# An antibody Fv against an LpdD-like protein

The Fv covers a mixed surface on an LpdD-like chaperone-like domain-containing protein from Lachnospiraceae: a loop bearing an arginine, a strand and adjoining loop with accessible backbone, and helices that combine hydrophobic and charged side chains.

Target sequence: MKTFACNGEWRGRRITASVLVLDQGIRVDLYGGDLPHIGAVSAVSCDKRLETILFPGHREAALSESWAASLNRQTGMPVAVTAGIHYDGVTRADIEEIVKVTEEMRKQVMEKISLL

Starting Fv: VH: EVQLLESGGGLVQPGGSLRLSCAASGFISSVDEMSWVRQAPGKGLEWVSSIILLNGKTYYADSVKGRFTISRDNSKNTLYLQMNSLRAEDTAVYYCARLNGLDLGPVTDDPVWGQGTTVTVSS VL: QAVLTQPASLSASPGASASLTCTLRSGINVGDYDIYWYQQKPGSPPQYLLRYKSDSDKQQGSGVPSRFSGSKDASANAGILLISGLQSEDEADYYCMIYDNHRNVFGGGTKLTVL

Backbone model:
């Protein structure tokens, strides 16, 4: 069992991916910004079936799904991902920048997992 | 700054097909969710379908599921609604809209609506 | 049961206030949702007015007068659009909307008459 974190930053606020690697699974908590929370939960089983719970009023499903699918594809293991990132007063262009930060973080997480 | 323009409406018989287009001018972000919303004569607004641009996932109202298909052409900044097996109750003004998207906080950009295109399903 | 319920019509005098309600069905909580409000005049597409989640999380549409404001009544499980200082041009149809589980859910609309 190994744990590690990967951090990114946007507009002076941290975004964190807390990663737990188990013998037969990976858990990720992706959170940050002005108000870290849980907005969506996605899981991919070893049969590649993706399931998502989207909490009322939230829209982070694309993040949790992308991370779960990518890590499942890389490892063949079951993956569960929570996502909850919130920034006050953002434009659509700002959100696109934040997504790019999370994509770079995902690449770093995938690299660290490959070295285990 | 974003403008949406629908086209492709017209008169069609029940059981027929029609394809609507929505041309976007200005910036449409990969994090946007694009939607079709319709309004039957004298009635309220009804959401029809959405596509999430980031991952291409599509969603449909129960009333159109299996008959309508939302899609996009990334190279032309164009959204489509393919409508098959049309019924009289599908008669409406069809709006293209950018109502929301991936939400990482309160969005400061306003929702955007097109002017609408009229579909009439009549024998 | 409809997800969002709005009264079909409401009348108010010029200069008065109108309080338009948007009631969520049982099983979901108004506190969890952004409530979007749109104005529509005959022959025109909807016009965005505002979004309200809380006093610290809200947004006025571009060019929308401050006499339009949003709030919530938690005990009634309802979003509220308040229009103060009613003017004749406020006569229109008003729709609320929530985003729920990848769906854009609209209320049935309220026709506001300014007499």
């Amino acid at each position: 069992m190994k744990t590690f974190a990967c951090n990114g930053e946007w507009r002076g606020r941290r975004i964190t991916a807390s990663v737990l690697v188990l013998d037969q699974g990976i858990r990720v908590d992706l959170y940050g910004g002005d108000l870290p929370h849980i907005g969506a939960v996605s899981a991919v089983s070893c049969d590649k079936r993706l399931e998502t719970i989207l909490f009322p009023g939230h829209r982070e499903a694309a993040l949790s799904e992308s991370w779960a699918a990518s890590l499942n594809r890389q490892t063949g293991m079951p993956v569960a991902v929570t996502a909850g990132i919130h920034y006050d007063g953002v434009t659509r262009a700002d959100i696109e920048e934040i997504v790019k930060v999370t994509e770079e973080m995902r690449k770093q997480v995938m690299e660290k997992i490959s070295l285990l | 700054e974003v403008q949406l323009l629908e086209s492709g409406g017209g008169l069609v018989q029940p059981g027929g097909s029609l394809r609507l287009s929505c041309a976007a001018s200005g910036f449409i972000s990969s994090v946007d969710e694009m939607s079709w919303v319709r309004q039957a004569p004298g009635k309220g607004l009804e959401w029809v379908s959405s596509i999430i641009l980031l991952n291409g996932k599509t969603y449909y109202a129960d009333s159109v599921k299996g008959r309508f298909t939302i899609s996009r052409d990334n190279s032309k900044n164009t959204l489509y609604l393919q409508m098959n097996s049309l019924r009289a109750e599908d008669t409406a003004v069809y709006y293209c809209a950018r109502l929301n998207g991936l939400d990482l906080g309160p969005v400061t950009d306003d929702p955007v609506w097109g002017q609408g295109t009229t579909v009439t399903v009549s024998s | 049961q409809a997800v969002l319920t709005q009264p079909a019509s409401l009348s108010a005098s010029p200069g008065a206030s109108a309080s338009l309600t948007c009631t969520l069905r049982s099983g979901i909580n108004v506190g969890d949702y952004d409530i979007y409000w749109y104005q529509q005049k005959p022959g025109s597409p909807p016009q965005y007015l505002l979004r309200y989640k809380s006093d610290s999380d809200k947004q006025q549409g571009s060019g929308v007068p401050s006499r339009f404001s949003g709030s919530k009544d938690a005990s009634a499980n309802a979003g509220i659009l308040l229009i103060s200082g009613l003017q004749s041009e406020d006569e229109a149809d008003y729709y609320c909307m929530i985003y729920d589980n990848h769906r854009n859910v609209f209320g049935g609309g309220t026709k506001l008459t300014v007499l």

All structures and binding outcomes here are computational predictions, and none has been measured. Binder residues are marked HC (heavy chain) or LC (light chain), and unmarked residues belong to the target. Numbering is sequential along each chain.

At the start, CDR-H3 makes most of the contacts. HC Leu104 lies against Ile95 and Ile98, while the loop's backbone pairs with Tyr87 and Val90. HC Asp103 forms a salt bridge with Arg59, and HC Asp32 and HC Asp109 do likewise with Arg92.

## HC G105N/LC D34S

This candidate scores below the starting design, which remains the parent. In CDR-H3, HC Gly105 only grazes His86, Tyr87 and Val90; the asparagine rests against His86, which HC Pro106 stops contacting. In CDR-L1, serine gives up the faint contact of LC Asp34 with Arg59. The loop may need glycine's conformational freedom, or Arg59 may favor a nearby negative charge, but the two effects cannot be separated.

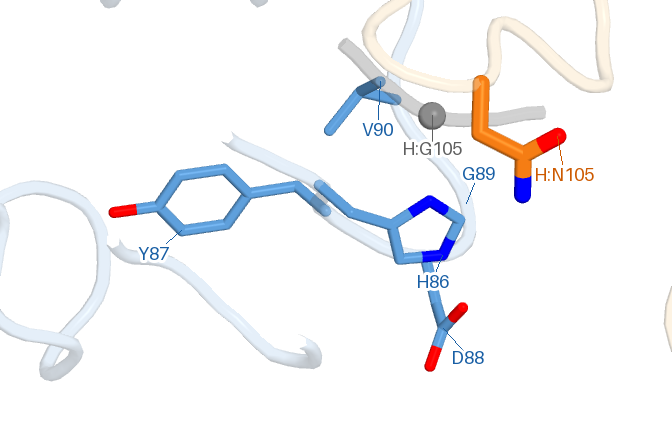
HC G105N beside target His86 to Val90, with the old side chain gray, the new one orange and target residues blue. In every panel, a dashed line is a polar contact in that particular model; the text follows the consensus of the predictions, so the two can differ.

## HC P106D

Predicted affinity is essentially unchanged, and the parent stays. Aspartate keeps this CDR-H3 proline's backbone bond with Val90 and adds hydrogen bonds to the backbones of Tyr87 and Gly89. It also brings a negative charge close to Asp88, which may cancel the benefit.

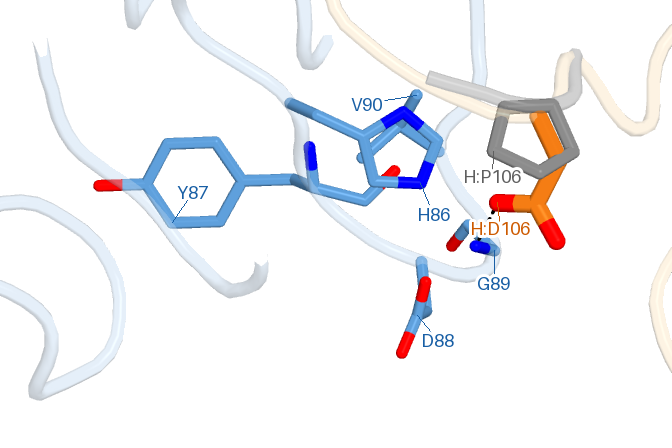
HC P106D with target Tyr87, Asp88, Gly89 and Val90.

## HC N100H/LC D34E

The pair scores level with the parent and is not kept. In CDR-H3, histidine lies against Arg59 much as asparagine does, while the longer glutamate in CDR-L1 reaches Arg59 for a salt bridge. The backbone of HC Gly101 also bonds to that arginine, but LC Tyr36 lets go, so Arg59 seems mainly to exchange partners.

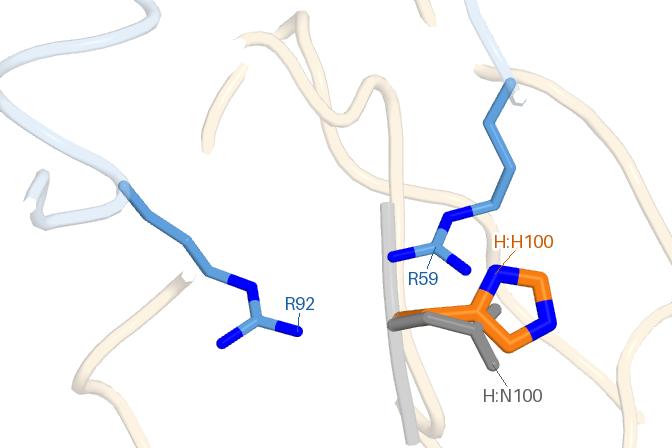
HC N100H with target Arg59 and Arg92.

## LC Y36W

This replacement leaves predicted affinity about where it is, so tyrosine stays. LC Tyr36 hydrogen-bonds to Arg59, whereas tryptophan, broader and lacking the hydroxyl, packs against it. The HC Gly101 backbone gains a bond to Arg59, plausibly making the trade an even one.

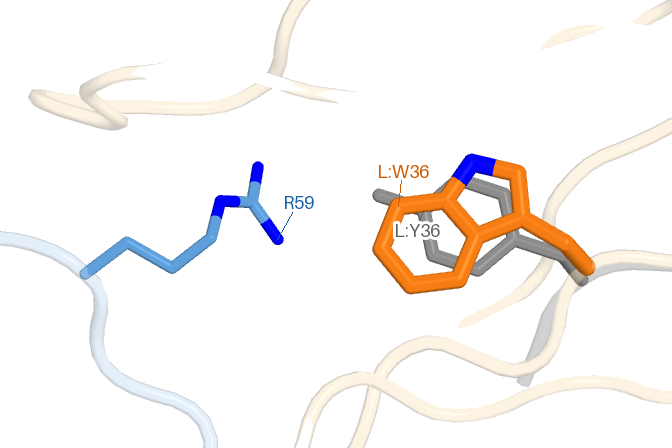
LC Y36W beside target Arg59.

## HC G105N/LC N101F

Predicted affinity falls sharply, and both replacements are dropped. In the parent, HC Gly105 skims the target and LC Asn101, in CDR-L3, makes no consistent contact. The candidate cannot be placed reliably on the target, so there are no new contacts to interpret. Both candidates carrying HC G105N score below the parent, which casts suspicion on it, although neither tests it alone.

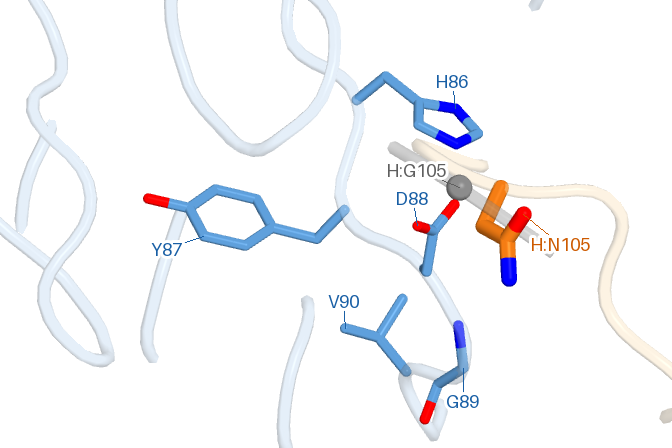
The site of HC G105N, with target His86 to Val90.

## HC G101V

The candidate scores about the same as the parent and is set aside. HC Gly101 in CDR-H3 only brushes Arg59, while valine reaches hydrophobic Ile95. That gain may be offset nearby: HC Asp103 loses its salt bridge to Arg59 and sits near the like charge of Glu60, and hydrogen bonds to both Arg59 and Arg92 disappear.

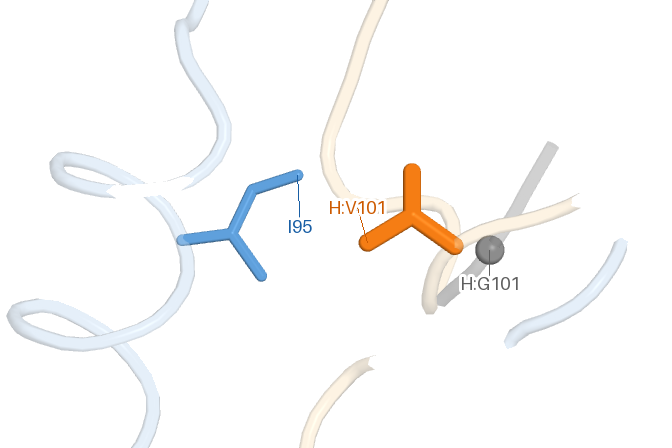
HC G101V beside target Ile95.

## HC I52D/LC R103G

Predicted affinity holds steady, and the parent is retained. HC Ile52 in CDR-H2 has no stable contact, and aspartate only just reaches Ala62. Neither LC Arg103 in CDR-L3 nor its replacement engages the target, which probably explains why such large chemical changes pass unnoticed.

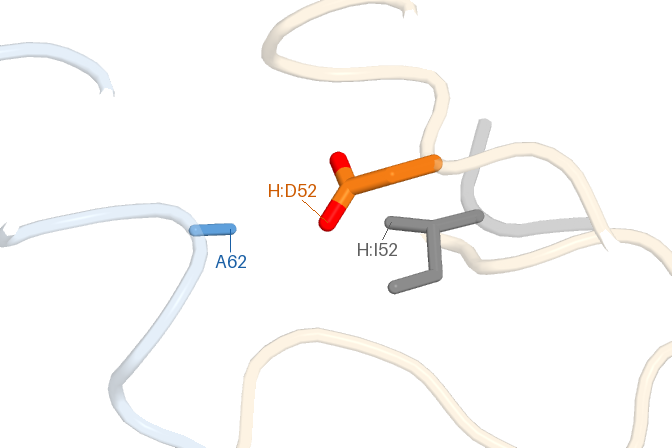
HC I52D near target Ala62.

## LC D57G

This candidate scores on a par with the parent and is not carried forward. Neither aspartate nor glycine at this CDR-L2 position makes a lasting contact, so the side chain appears dispensable. Elsewhere, HC Leu102 leaves Ile95 without evident cost.

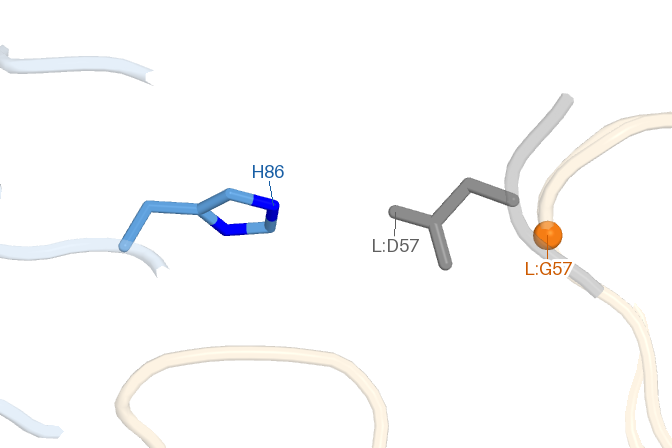
LC D57G with target His86.

## HC F27H

There is no appreciable change in predicted affinity, and the parent stands. HC Phe27 in CDR-H1 grazes Glu96, to which histidine can hydrogen-bond. Meanwhile, HC Asp109 loses a backbone bond to Arg92 and LC Tyr33 leaves Gly57, perhaps balancing the gain.

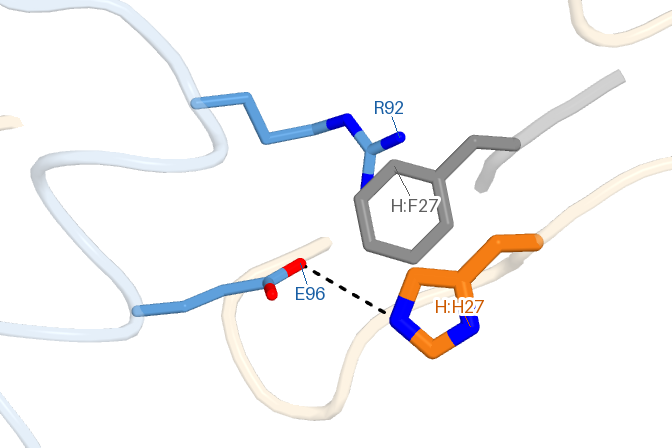
HC F27H with target Arg92 and Glu96.

## HC L54Y

Predicted affinity rises, and this candidate becomes the parent. HC Leu54 in CDR-H2 scarcely reaches Ala62. Tyrosine spans the gap to the target's helices, packing against Ala62, Val99 and Glu103 and hydrogen-bonding to Glu103. A long aromatic side chain with a polar tip appears well suited to a hydrophobic patch with an acidic rim, enough to outweigh some lost CDR-H3 contacts.

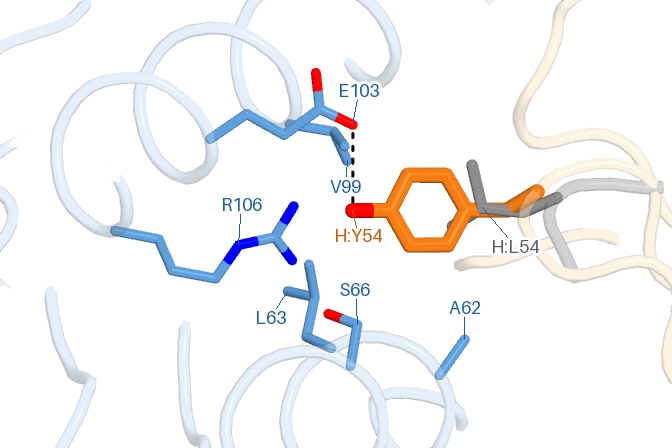
HC L54Y among target Ala62, Leu63, Val99 and Glu103.

## HC N100H/HC G101A

The pair scores above the parent, and both replacements join HC Tyr54. In this parent, HC Asn100 hydrogen-bonds to Arg59 and, through its backbone, to Arg92; histidine instead packs against Arg59. Where HC Gly101 merely skims both arginines, alanine makes a backbone bond to Arg59 and rests on Arg92. HC Asn55 gains a bond to Glu65, although HC Asp103 loses its salt bridge.

Alanine may steady the loop while adding little bulk. However, it is never tested alone, and the earlier neutral candidate with HC N100H had a different partner and parent, so the credit belongs to the pair.

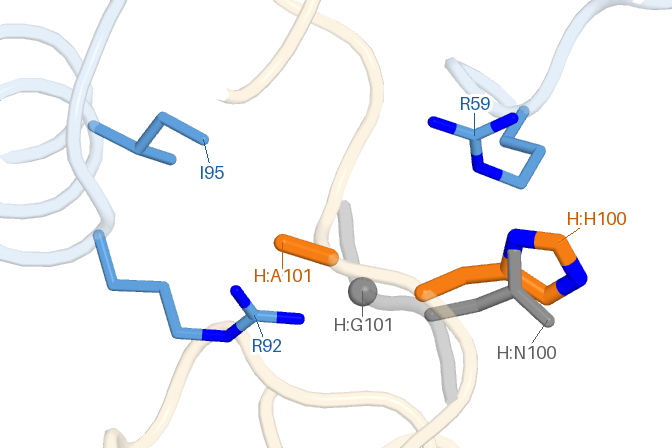
HC N100H/HC G101A with target Arg59, Arg92 and Ile95.

## HC P106D on the current parent

Predicted affinity again stays flat, and proline is retained. Aspartate preserves the contacts with His86 and Val90 and adds bonds to the Tyr87 and Gly89 backbones. As before, its carboxylate lies near Asp88, consistent with repulsion offsetting the extra bonds.

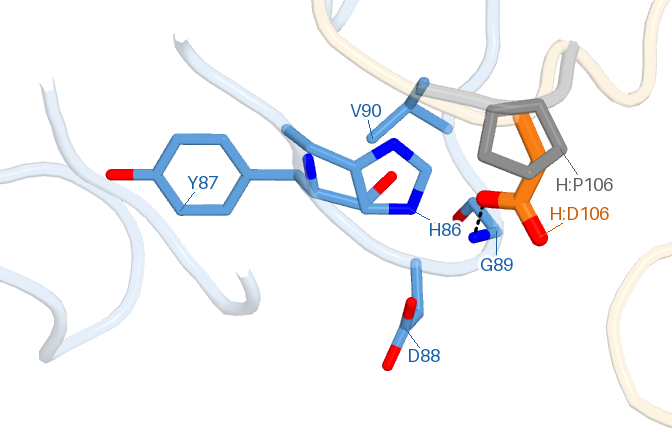
HC P106D alongside target His86 to Val90.

## HC F27G

This candidate scores above the parent and takes its place. HC Phe27 by now lies against Glu96, and glycine makes no stable contact, so the local contacts do not explain the gain. Farther away, HC Ile52 meets Glu60, the HC Leu102 backbone bonds to Arg59, and HC Asp103 bonds to His58 while escaping the charge of Glu60. Removing the ring may let the Fv settle better onto this target loop, despite losing contacts to Leu63 and Glu65.

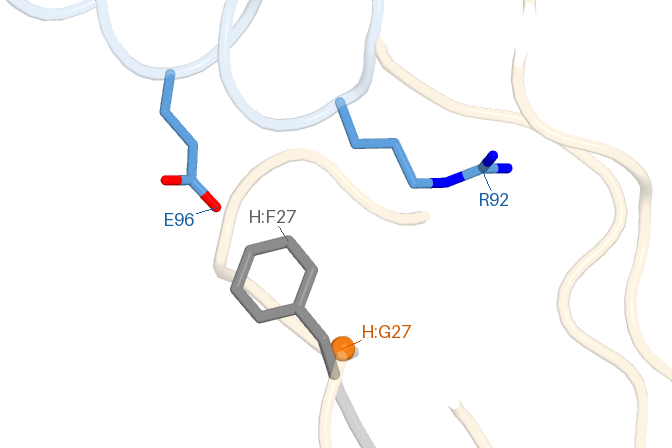
HC F27G with target Arg92 and Glu96.

## HC I52P/HC Y54S

Predicted affinity falls, so the parent is kept. Proline loses the contact of HC Ile52 with Glu60. Serine hardly reaches Ala62, giving up tyrosine's packing on Ala62, Leu63 and Val99 and its bond to Glu103. CDR-H3 also loses bonds to His58 and Arg59. Losing the tyrosine is a likely cause, given its benefit alone, but proline may also distort CDR-H2.

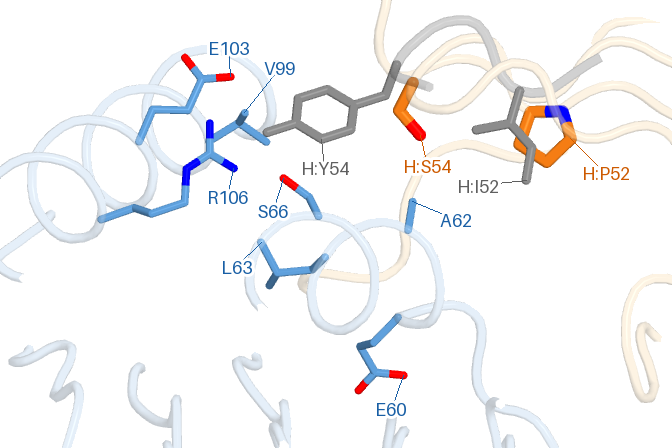
HC I52P/HC Y54S with target Glu60, Ala62, Leu63, Val99 and Glu103.

## The final design: HC F27G/HC L54Y/HC N100H/HC G101A

The best design carries these four replacements and an unchanged LC. It scores far above the start, with a confidently predicted interface.

Final Fv: VH: EVQLLESGGGLVQPGGSLRLSCAASGGISSVDEMSWVRQAPGKGLEWVSSIILYNGKTYYADSVKGRFTISRDNSKNTLYLQMNSLRAEDTAVYYCARLHALDLGPVTDDPVWGQGTTVTVSS VL: QAVLTQPASLSASPGASASLTCTLRSGINVGDYDIYWYQQKPGSPPQYLLRYKSDSDKQQGSGVPSRFSGSKDASANAGILLISGLQSEDEADYYCMIYDNHRNVFGGGTKLTVL

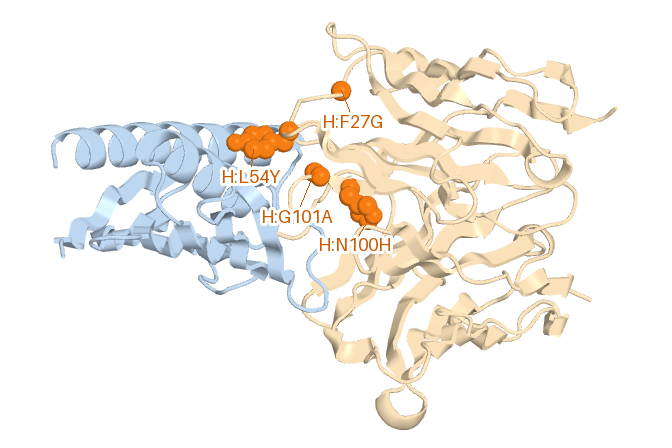
The whole final complex, with the target pale blue, the binder pale orange and side chains that differ from the start as orange spheres.

## What this target wants from a binder

The predictions favor an interface built on CDR-H3. HC Leu104 supplies a hydrophobic side chain for Ile85, Ile95 and Ile98, and its backbone, with those of HC Pro106 and HC Thr108, pairs with Tyr87 and Val90. Acidic groups meet the two arginines, HC Asp103 at Arg59 and HC Asp32 at Arg92, while HC Lys57 complements Glu65. These roles are inferred mostly from modelled contacts.

The replacements favor tyrosine at HC 54, bridging Ala62, Val99 and Glu103; histidine and alanine together at HC 100 and 101; and glycine at HC 27, whose benefit seems indirect.

The predictions argue against asparagine at HC 105 and against combining proline at HC 52 with a small residue at HC 54. They also give little reward for a new polar contact that displaces another, or that places a carboxylate beside Asp88.